The target is a patatin family phospholipase from Tissierellia.

Target sequence: MLGLVLEGGGAKGAYQIGSYFALKELGYKFDAVVGTSIGAINGAMIAMGEANVAMEAWRNTGLSDYYDNKEIAQIVSEKQTNNMFHSFKKLIDNLNSKRISIEPLRNFVYKYIDEDKVRNSDLKFGLVTINLTDRVVEEKFVEDIPKGQLRDYIIASCYLPIFKRELINGKAYLDGGFANQIPYNMVERLGMRPVIIRANPNDFRNMIMPSDAIVIAPSEKYVETMDFNPNKSDELMRIGYFDTYKKFKGLLGKKYYVKPFDEVEADKLLRELYFEKVKEYSNLQFESEYRKFYEEFIPSIAANLKLESNYKYSEVLTGLFEYFANKHNIEYLKIYDIEQLSAILKARGDFEKLPEELLSAFNIKILMNKVLR

Starting minibinder: EISDEEKKEEAKKLVKKAFELVEDEEEEDDFDSEDRAANLLAVVVELVREKFGDDYEIVREVVDIFLES

Predicted structure:
Amino acid sequence: MLGLVLEGGGAKGAYQIGSYFALKELGYKFDAVVGTSIGAINGAMIAMGEANVAMEAWRNTGLSDYYDNKEIAQIVSEKQTNNMFHSFKKLIDNLNSKRISIEPLRNFVYKYIDEDKVRNSDLKFGLVTINLTDRVVEEKFVEDIPKGQLRDYIIASCYLPIFKRELINGKAYLDGGFANQIPYNMVERLGMRPVIIRANPNDFRNMIMPSDAIVIAPSEKYVETMDFNPNKSDELMRIGYFDTYKKFKGLLGKKYYVKPFDEVEADKLLRELYFEKVKEYSNLQFESEYRKFYEEFIPSIAANLKLESNYKYSEVLTGLFEYFANKHNIEYLKIYDIEQLSAILKARGDFEKLPEELLSAFNIKILMNKVLR
Amino acid sequence: EISDEEKKEEAKKLVKKAFELVEDEEEEDDFDSEDRAANLLAVVVELVREKFGDDYEIVREVVDIFLES
Repeated sequence: MLGLVLEGGGAKGAYQIGSYFALKELGYKFDAVVGTSIGAINGAMIAMGEANVAMEAWRNTGLSDYYDNKEIAQIVSEKQTNNMFHSFKKLIDNLNSKRISIEPLRNFVYKYIDEDKVRNSDLKFGLVTINLTDRVVEEKFVEDIPKGQLRDYIIASCYLPIFKRELINGKAYLDGGFANQIPYNMVERLGMRPVIIRANPNDFRNMIMPSDAIVIAPSEKYVETMDFNPNKSDELMRIGYFDTYKKFKGLLGKKYYVKPFDEVEADKLLRELYFEKVKEYSNLQFESEYRKFYEEFIPSIAANLKLESNYKYSEVLTGLFEYFANKHNIEYLKIYDIEQLSAILKARGDFEKLPEELLSAFNIKILMNKVLR
Repeated sequence: EISDEEKKEEAKKLVKKAFELVEDEEEEDDFDSEDRAANLLAVVVELVREKFGDDYEIVREVVDIFLES
């Protein structure tokens, strides 16, 4: 049995909807969904069977209803965590002076979340919040929430410090992310294996994950927590979709996803690209160019692509093709065969000069001067 | 390298220090008591996470200590 777990993260939550569509297409079925903050909103929409409605809300004006002042989002994302305790007062004073209304979020939740649909779902829905009045962390499933109060609990789960504090059913709440950002423990209590869709990259906060969990996470931070821009949200949903396929199909790339291909073929293609300018050499007779290729050219490209030390040639070739595809505005967020992407680059006219442009874009002299400095 | 018990003791110190800094405030018209509690808890949790990582057991203990105060 699988339980879906949705991390908090504000505007970053668009990733989770895209990832969910990919999981559904890949045949994954869930018996529960739990979420914190924006993950509770996404989780409720998924439980209602209305992930399509959630997608349109993210893409259009729906979630723009709690679009925050960019200044406030910038302040919340700006971290003074290395400061001593004498900085606490300043951080608190900044939060208190820049408050926004909860009403746009309340209006969104009341418009889009239908309590009866959530309660009648085949998915068991759960959320996290902090009850400041009763002084307890609340990790609740719908059966533990009084009828008529589900939407209020979802709002409570999202109650960030930047919101002007108002009572909900007579009580004060704080966003559940300050107690439990990734509530996989709630899924484990049901005896289910966690499938975690993050809003943040895996290296964010050095999060400890269960060893048996399936974890899907963005490769980097694409948006700030309070940046509810529809165009960025649409892109982030598409990234979540393809990142999920990447995880389960072994795809390469970050923006121009490429089906896996053979390492021997990758090495061969990279050699052909490099040696186009050394037209008269045989493989057996010019060792210094082979040494430059393997010891200087490939490692320098891998370093500029920020690949790990154990990189594969297929990753180098894919990253190189991504660089040129992006430079030429070729459609990204799409799955390619390596041959298909190669043909597209060639058809742009630059591909017949491709050895020179590939070498010019990663200019060996400039790159070597930068590395040797 | 730091044990879980050492992390918990350091987290407890952070909570106590945070309360000491806030107790010196006498400004009534700028702050709601629940607002100050919410903001202070949020800051303390974020500092704990930055220093020790996001370990559910440690963060939860910090929150529980805070809420008992």

All structures and binding effects described here come from computation, not from measurement.

What happens with arginine in place of Ala37 and tyrosine in place of Asn39, both in the binder's second helix? Predicted affinity is higher. Asn39 touched target Leu95 and hydrogen-bonded to Asn96; the larger tyrosine lies against target Phe88, Ile92, Leu95 and Pro161 and bonds to Pro161's backbone. Covering this hydrophobic patch may help, though Arg37, near the target's like-charged Arg135, arrives with it. This mutant becomes the working design.

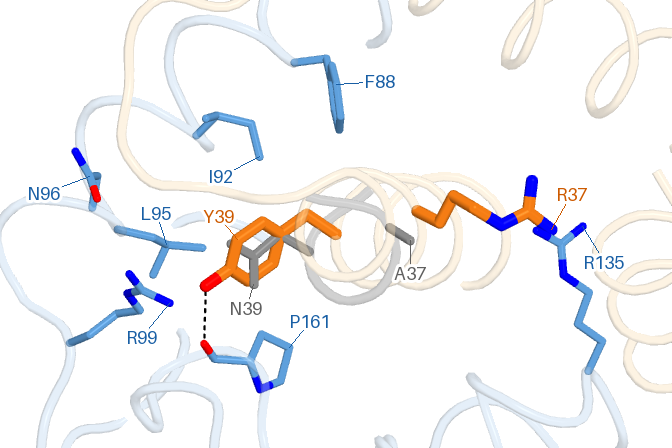
Arg37 and Tyr39 near target Phe88, Ile92, Leu95, Arg135 and Pro161, with old side chains gray, new ones orange and target residues blue. These views use one predicted model apiece and draw its polar contacts as dashes; the text counts only contacts that most of the models share.

Does anything change with phenylalanine in place of Arg36 and tyrosine in place of the terminal Ser69? Expected affinity stays about level, so neither is kept. Phe36 firms up a marginal contact with target Phe88, while position 69 bonds to target Arg135 through its backbone, which either residue can supply.

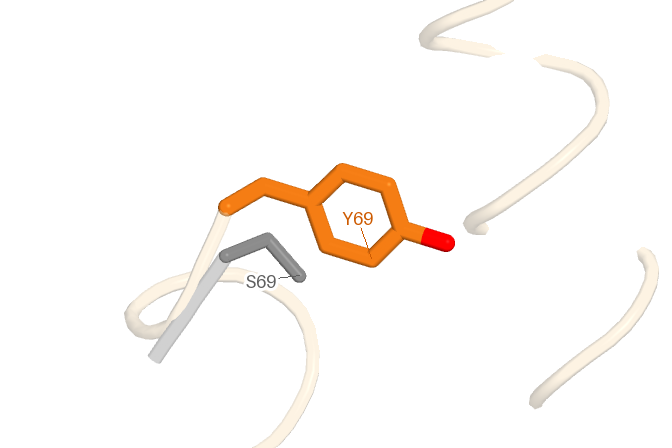
Tyrosine in place of the binder's Ser69.

How about isoleucine in place of Ala42 and asparagine in place of the loop residue Asp54? The model sees little difference, and the working design stands. Ile42 reaches beyond target Phe178 to Pro161 and Leu174, but binder Leu41 leaves target Ile130 and Leu174. Asn54 keeps a backbone bond with target Arg205 and loses that with Ile208.

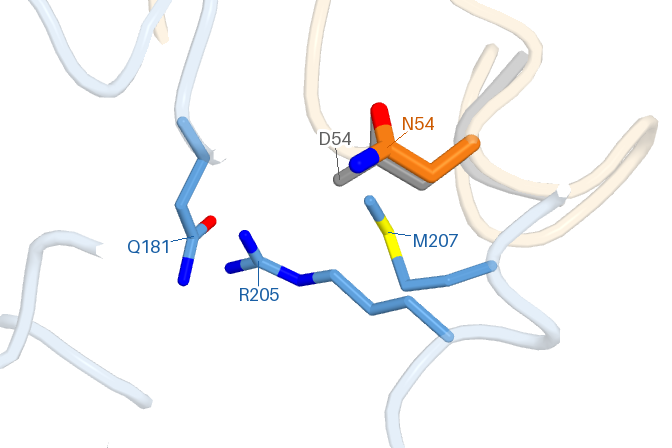
Asparagine in place of Asp54, beside target Gln181, Arg205 and Met207.

What follows from phenylalanine in place of Val45 in the second helix and leucine in place of Val59 in the third? This mutant is far less likely to bind, by the model. The valines rested on target Phe178 and Ala179, respectively. Larger side chains may not fit there, but the mutant cannot be placed reliably enough to tell.

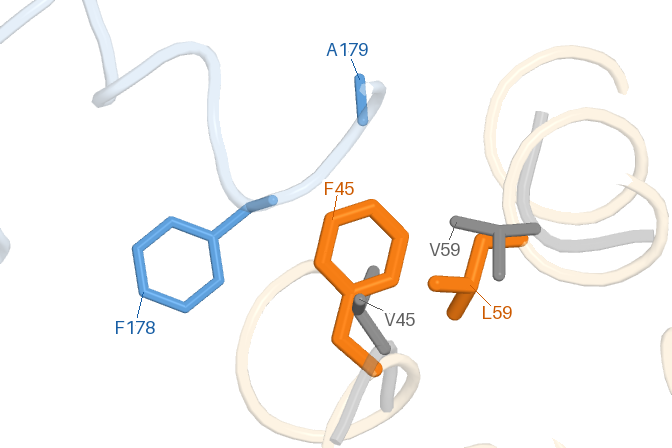
Phe45 and Leu59 overlaid on the earlier pose, with target Phe178 and Ala179.

Would valine in place of the loop residue Phe31, with asparagine in place of Asp54, make a difference? Predicted affinity hardly moves, and neither is adopted. Still hydrophobic, Val31 holds target Ile92 and Asn96 while losing Arg99. Asn54 again gives up the backbone bond to target Ile208.

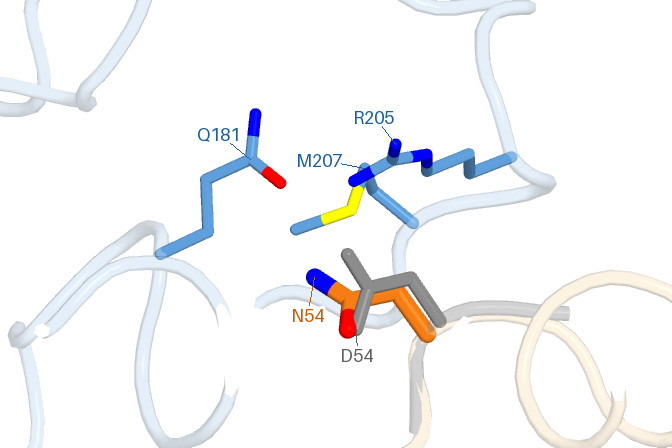
Asparagine in place of Asp54, with target Gln181, Arg205 and Met207.

What does serine do in place of both Asp35 and Tyr39? Binding is predicted to be about as strong, and the working design stays. Ser35 loses the salt bridges to target Arg99 and Arg165, and Ser39 trades the ring's broad coverage for target Leu95 and a hydrogen bond to Asn96. Binder Phe31 finds new partners, but the contacts do not clearly explain the tolerance.

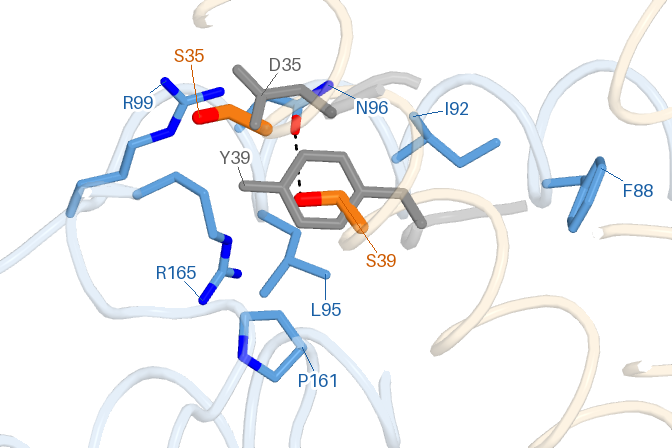
Ser35 and Ser39 with target Phe88, Leu95, Asn96, Arg99, Pro161 and Arg165.

And threonine in place of Asp35 with valine in place of Arg49, further along the same helix? This is expected to be a much weaker binder. Neither new residue makes a lasting contact, and the binder shifts. Gone are Asp35's salt bridges and Arg49's hold on target Arg205 and the Gly177 backbone. Since the serine mutant tolerated losing those bridges, suspicion leans toward position 49.

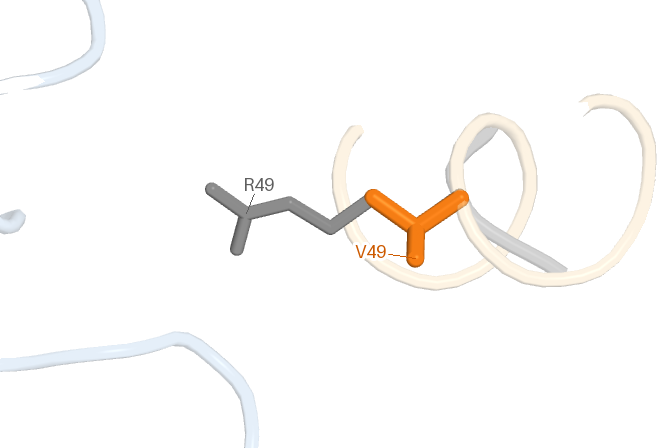
Valine in place of Arg49, with the old binder overlaid on the new pose.

How does the binder fare with aspartate in place of Arg49 and glutamine in place of Glu50? Predicted affinity is far lower. Asp49 turns a like-charge pairing with target Arg205 into a salt bridge but loses the hydrogen bond to the Gly177 backbone. Neutral Gln50 loses a salt bridge to target Lys79. Either loss could outweigh the new attraction.

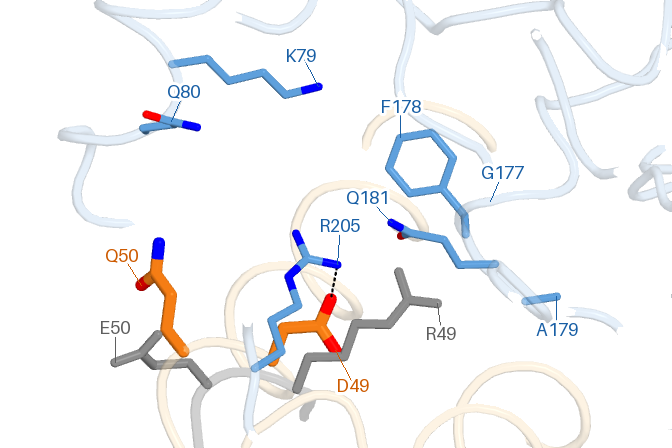
Asp49 and Gln50 with target Lys79, Gln80, Gly177 and Arg205.

What comes of lysine in place of Glu25, in a loop, and alanine in place of Glu34? Modelled affinity is much the same, so neither carries forward. Position 25 swaps contact with target Lys89 for a salt bridge to Asp93, while position 34 loses its bridge to target Arg135 and touches Arg165. The changes may cancel, or simply matter little.

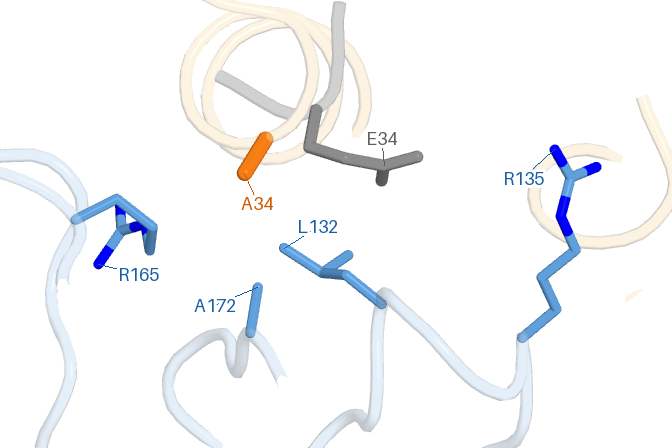
Alanine in place of Glu34, near target Leu132, Arg135, Arg165 and Ala172.

What about glutamate in place of Asp35 with isoleucine in place of Ala42? The pair is expected to enhance affinity, and both join the working design. Glu35 preserves the salt bridges to target Arg99 and Arg165. Where alanine met only target Phe178, Ile42 also meets Leu91, Pro161 and Leu174, plausibly filling a hydrophobic hollow. Yet Ile42 brought no gain alongside Asn54, so it cannot take sole credit.

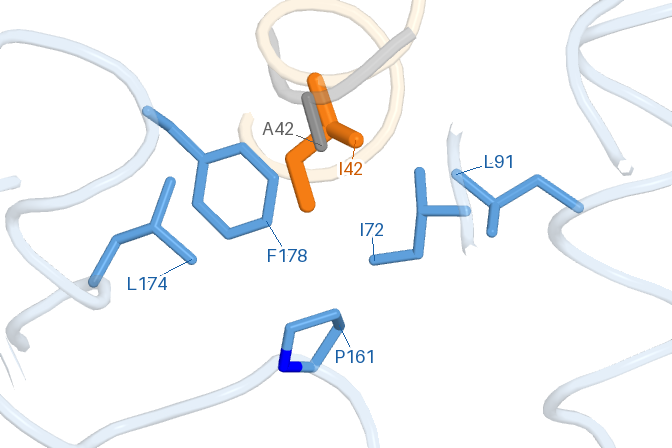
Isoleucine in place of Ala42, among target Ile72, Leu91, Pro161, Leu174 and Phe178.

How does the binder respond to leucine in place of Glu25 and tyrosine in place of Asp29, in the same loop? It is predicted to bind much more weakly. Position 25 moves from target Phe85 to Lys89 and Ile92, and position 29 from target Ile92 to Asp93 and Asn96. Meanwhile the binder's first helix lets go of target Met84, so the loop's new contacts may come at a cost to hydrophobic packing elsewhere.

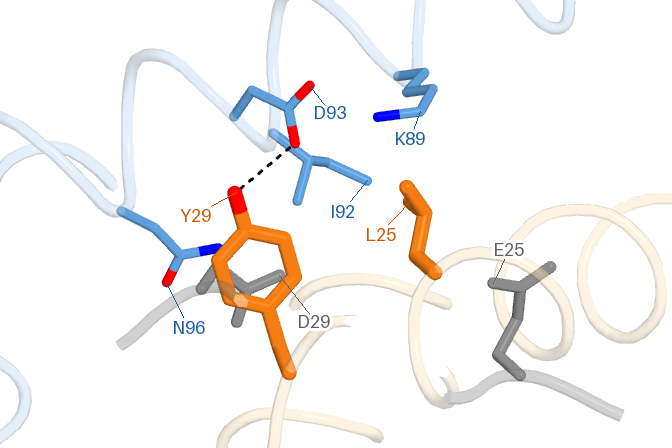
Leu25 and Tyr29 near target Lys89, Ile92, Asp93 and Asn96, with the old binder overlaid on the new pose.

What is the effect of alanine in place of Glu46 and, in the third helix, asparagine in place of Tyr56? These mutations are expected to reduce affinity. Alanine cannot keep the salt bridge to target Arg205. The shorter Asn56 bonds to target Asn180 and the Ile182 backbone, perhaps a poor exchange for tyrosine's hydrogen bonds to target Glu139 and Asn185.

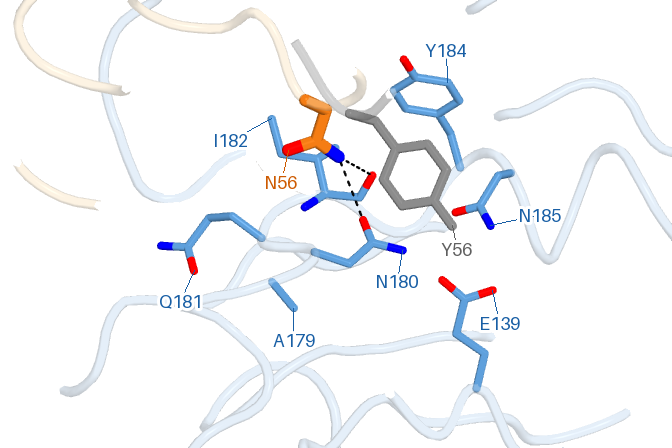
Asparagine in place of Tyr56, near target Glu139, Asn180, Ile182 and Asn185.

Where do isoleucine in place of Leu47 and aspartate in place of Leu67 lead? By the model, binding becomes far less likely, and no dependable arrangement emerges. Leu47 lay against target Val76 and Met84, and Leu67 against target Ile130, Arg135 and Val136. A charge on that partly greasy strand surface could be costly, as could isoleucine's different branching in the second helix.

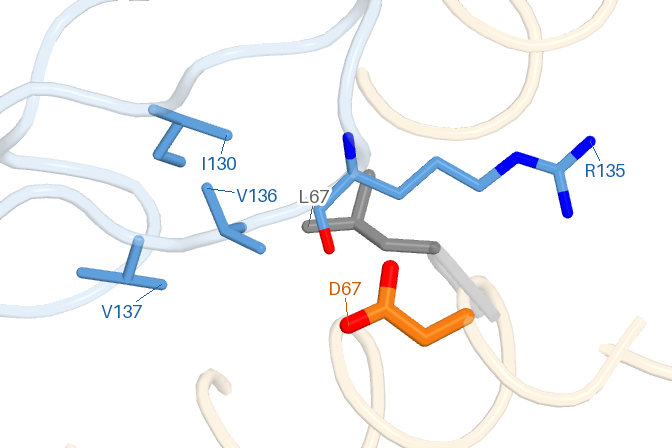
Aspartate in place of Leu67, with target Ile130, Arg135, Val136 and Val137.

What if the binder carries glutamate in place of Phe31 and serine in place of Ala38? Predicted affinity falls sharply. Phe31 spanned target Ile92, Leu95, Asn96 and Arg99, whereas Glu31 finds no stable partner, and the binder changes position. Ser38 retains alanine's contact with target Leu132, making the lost hydrophobic side chain at 31 the likelier cause.

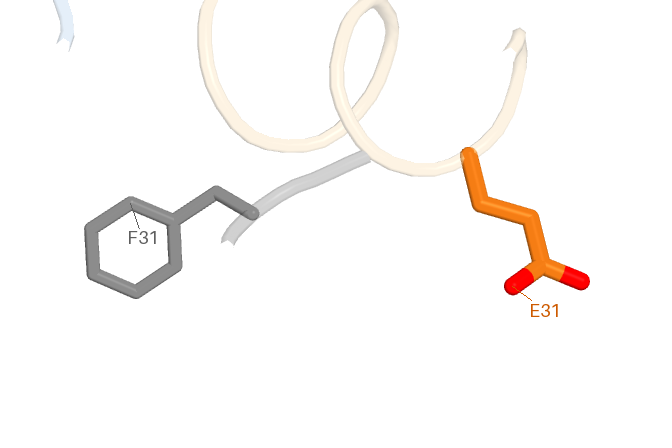
Glutamate in place of Phe31, with the old binder overlaid on the new pose.

How does tyrosine in place of Asp29 combine with asparagine in place of Tyr56? A much weaker binder is expected. Tyr29 touches target Ile92 as aspartate did, while Asn56 again lacks the bonds to target Glu139 and Asn185. Binder Leu14 and Arg36 also part from target Met84 and Phe88, so both mutations may contribute.

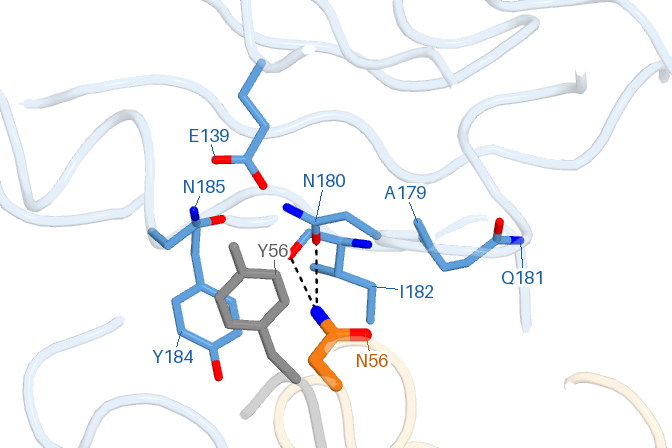
Asparagine in place of Tyr56, beside target Glu139, Asn180, Ile182 and Asn185.

And tyrosine in place of Asp29 with asparagine in place of Asp54? Predicted affinity is lower. Position 29 moves from target Ile92 to Lys89, and Asn54 loses the backbone bond to target Ile208. Asn54 was tolerated in earlier pairings, whereas every mutant with Tyr29 fares worse, which points toward the bulky ring without isolating it.

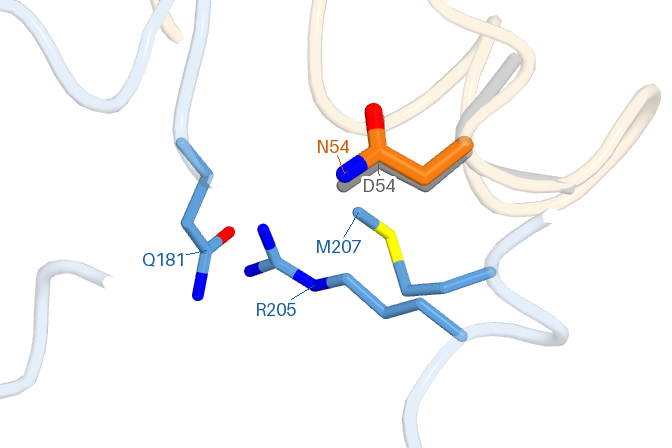
Asparagine in place of Asp54, near target Gln181, Arg205 and Met207.

The best design overall carries Glu35, Arg37, Tyr39 and Ile42. It has a confidently modelled interface and is predicted to bind more tightly than the starting minibinder.

Final sequence: EISDEEKKEEAKKLVKKAFELVEDEEEEDDFDSEERRAYLLIVVVELVREKFGDDYEIVREVVDIFLES

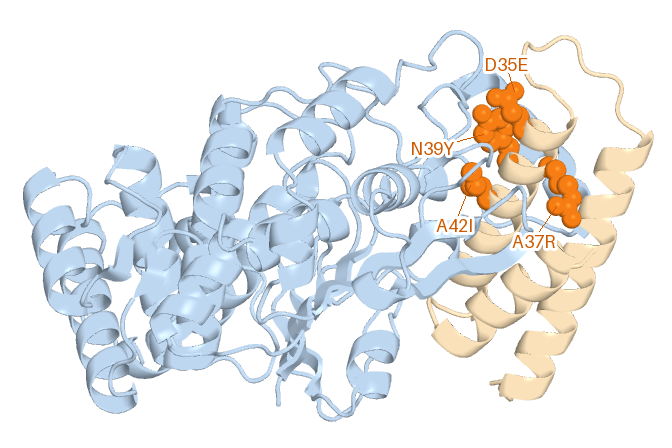
The final complex, with the target pale blue, the binder pale orange and the side chains that differ from the start as orange spheres.

Against this target, the predictions favor a second helix that lays hydrophobic side chains over target Phe88, Leu91, Leu95, Pro161 and Phe178. Binder Tyr39 and Ile42 serve there, though each gain came with a partner mutation. Glu35 complements target Arg99 and Arg165, although serines at both 35 and 39 were tolerated.

Around that core, the paired mutations suggest keeping a hydrophobic residue at binder position 31, compact valines at 45 and 59, and leucines at 47 and 67. They also favor glutamates at 46 and 50, an arginine at 49 that reaches the target backbone, and a tyrosine at 56 that bonds to target Glu139 and Asn185. The changes to avoid, by the model, are added bulk at binder position 29 or at 45 and 59 together, negative charge at 31 or 67, and shorter side chains at 49 or 56, even when they offer a new salt bridge or hydrogen bond.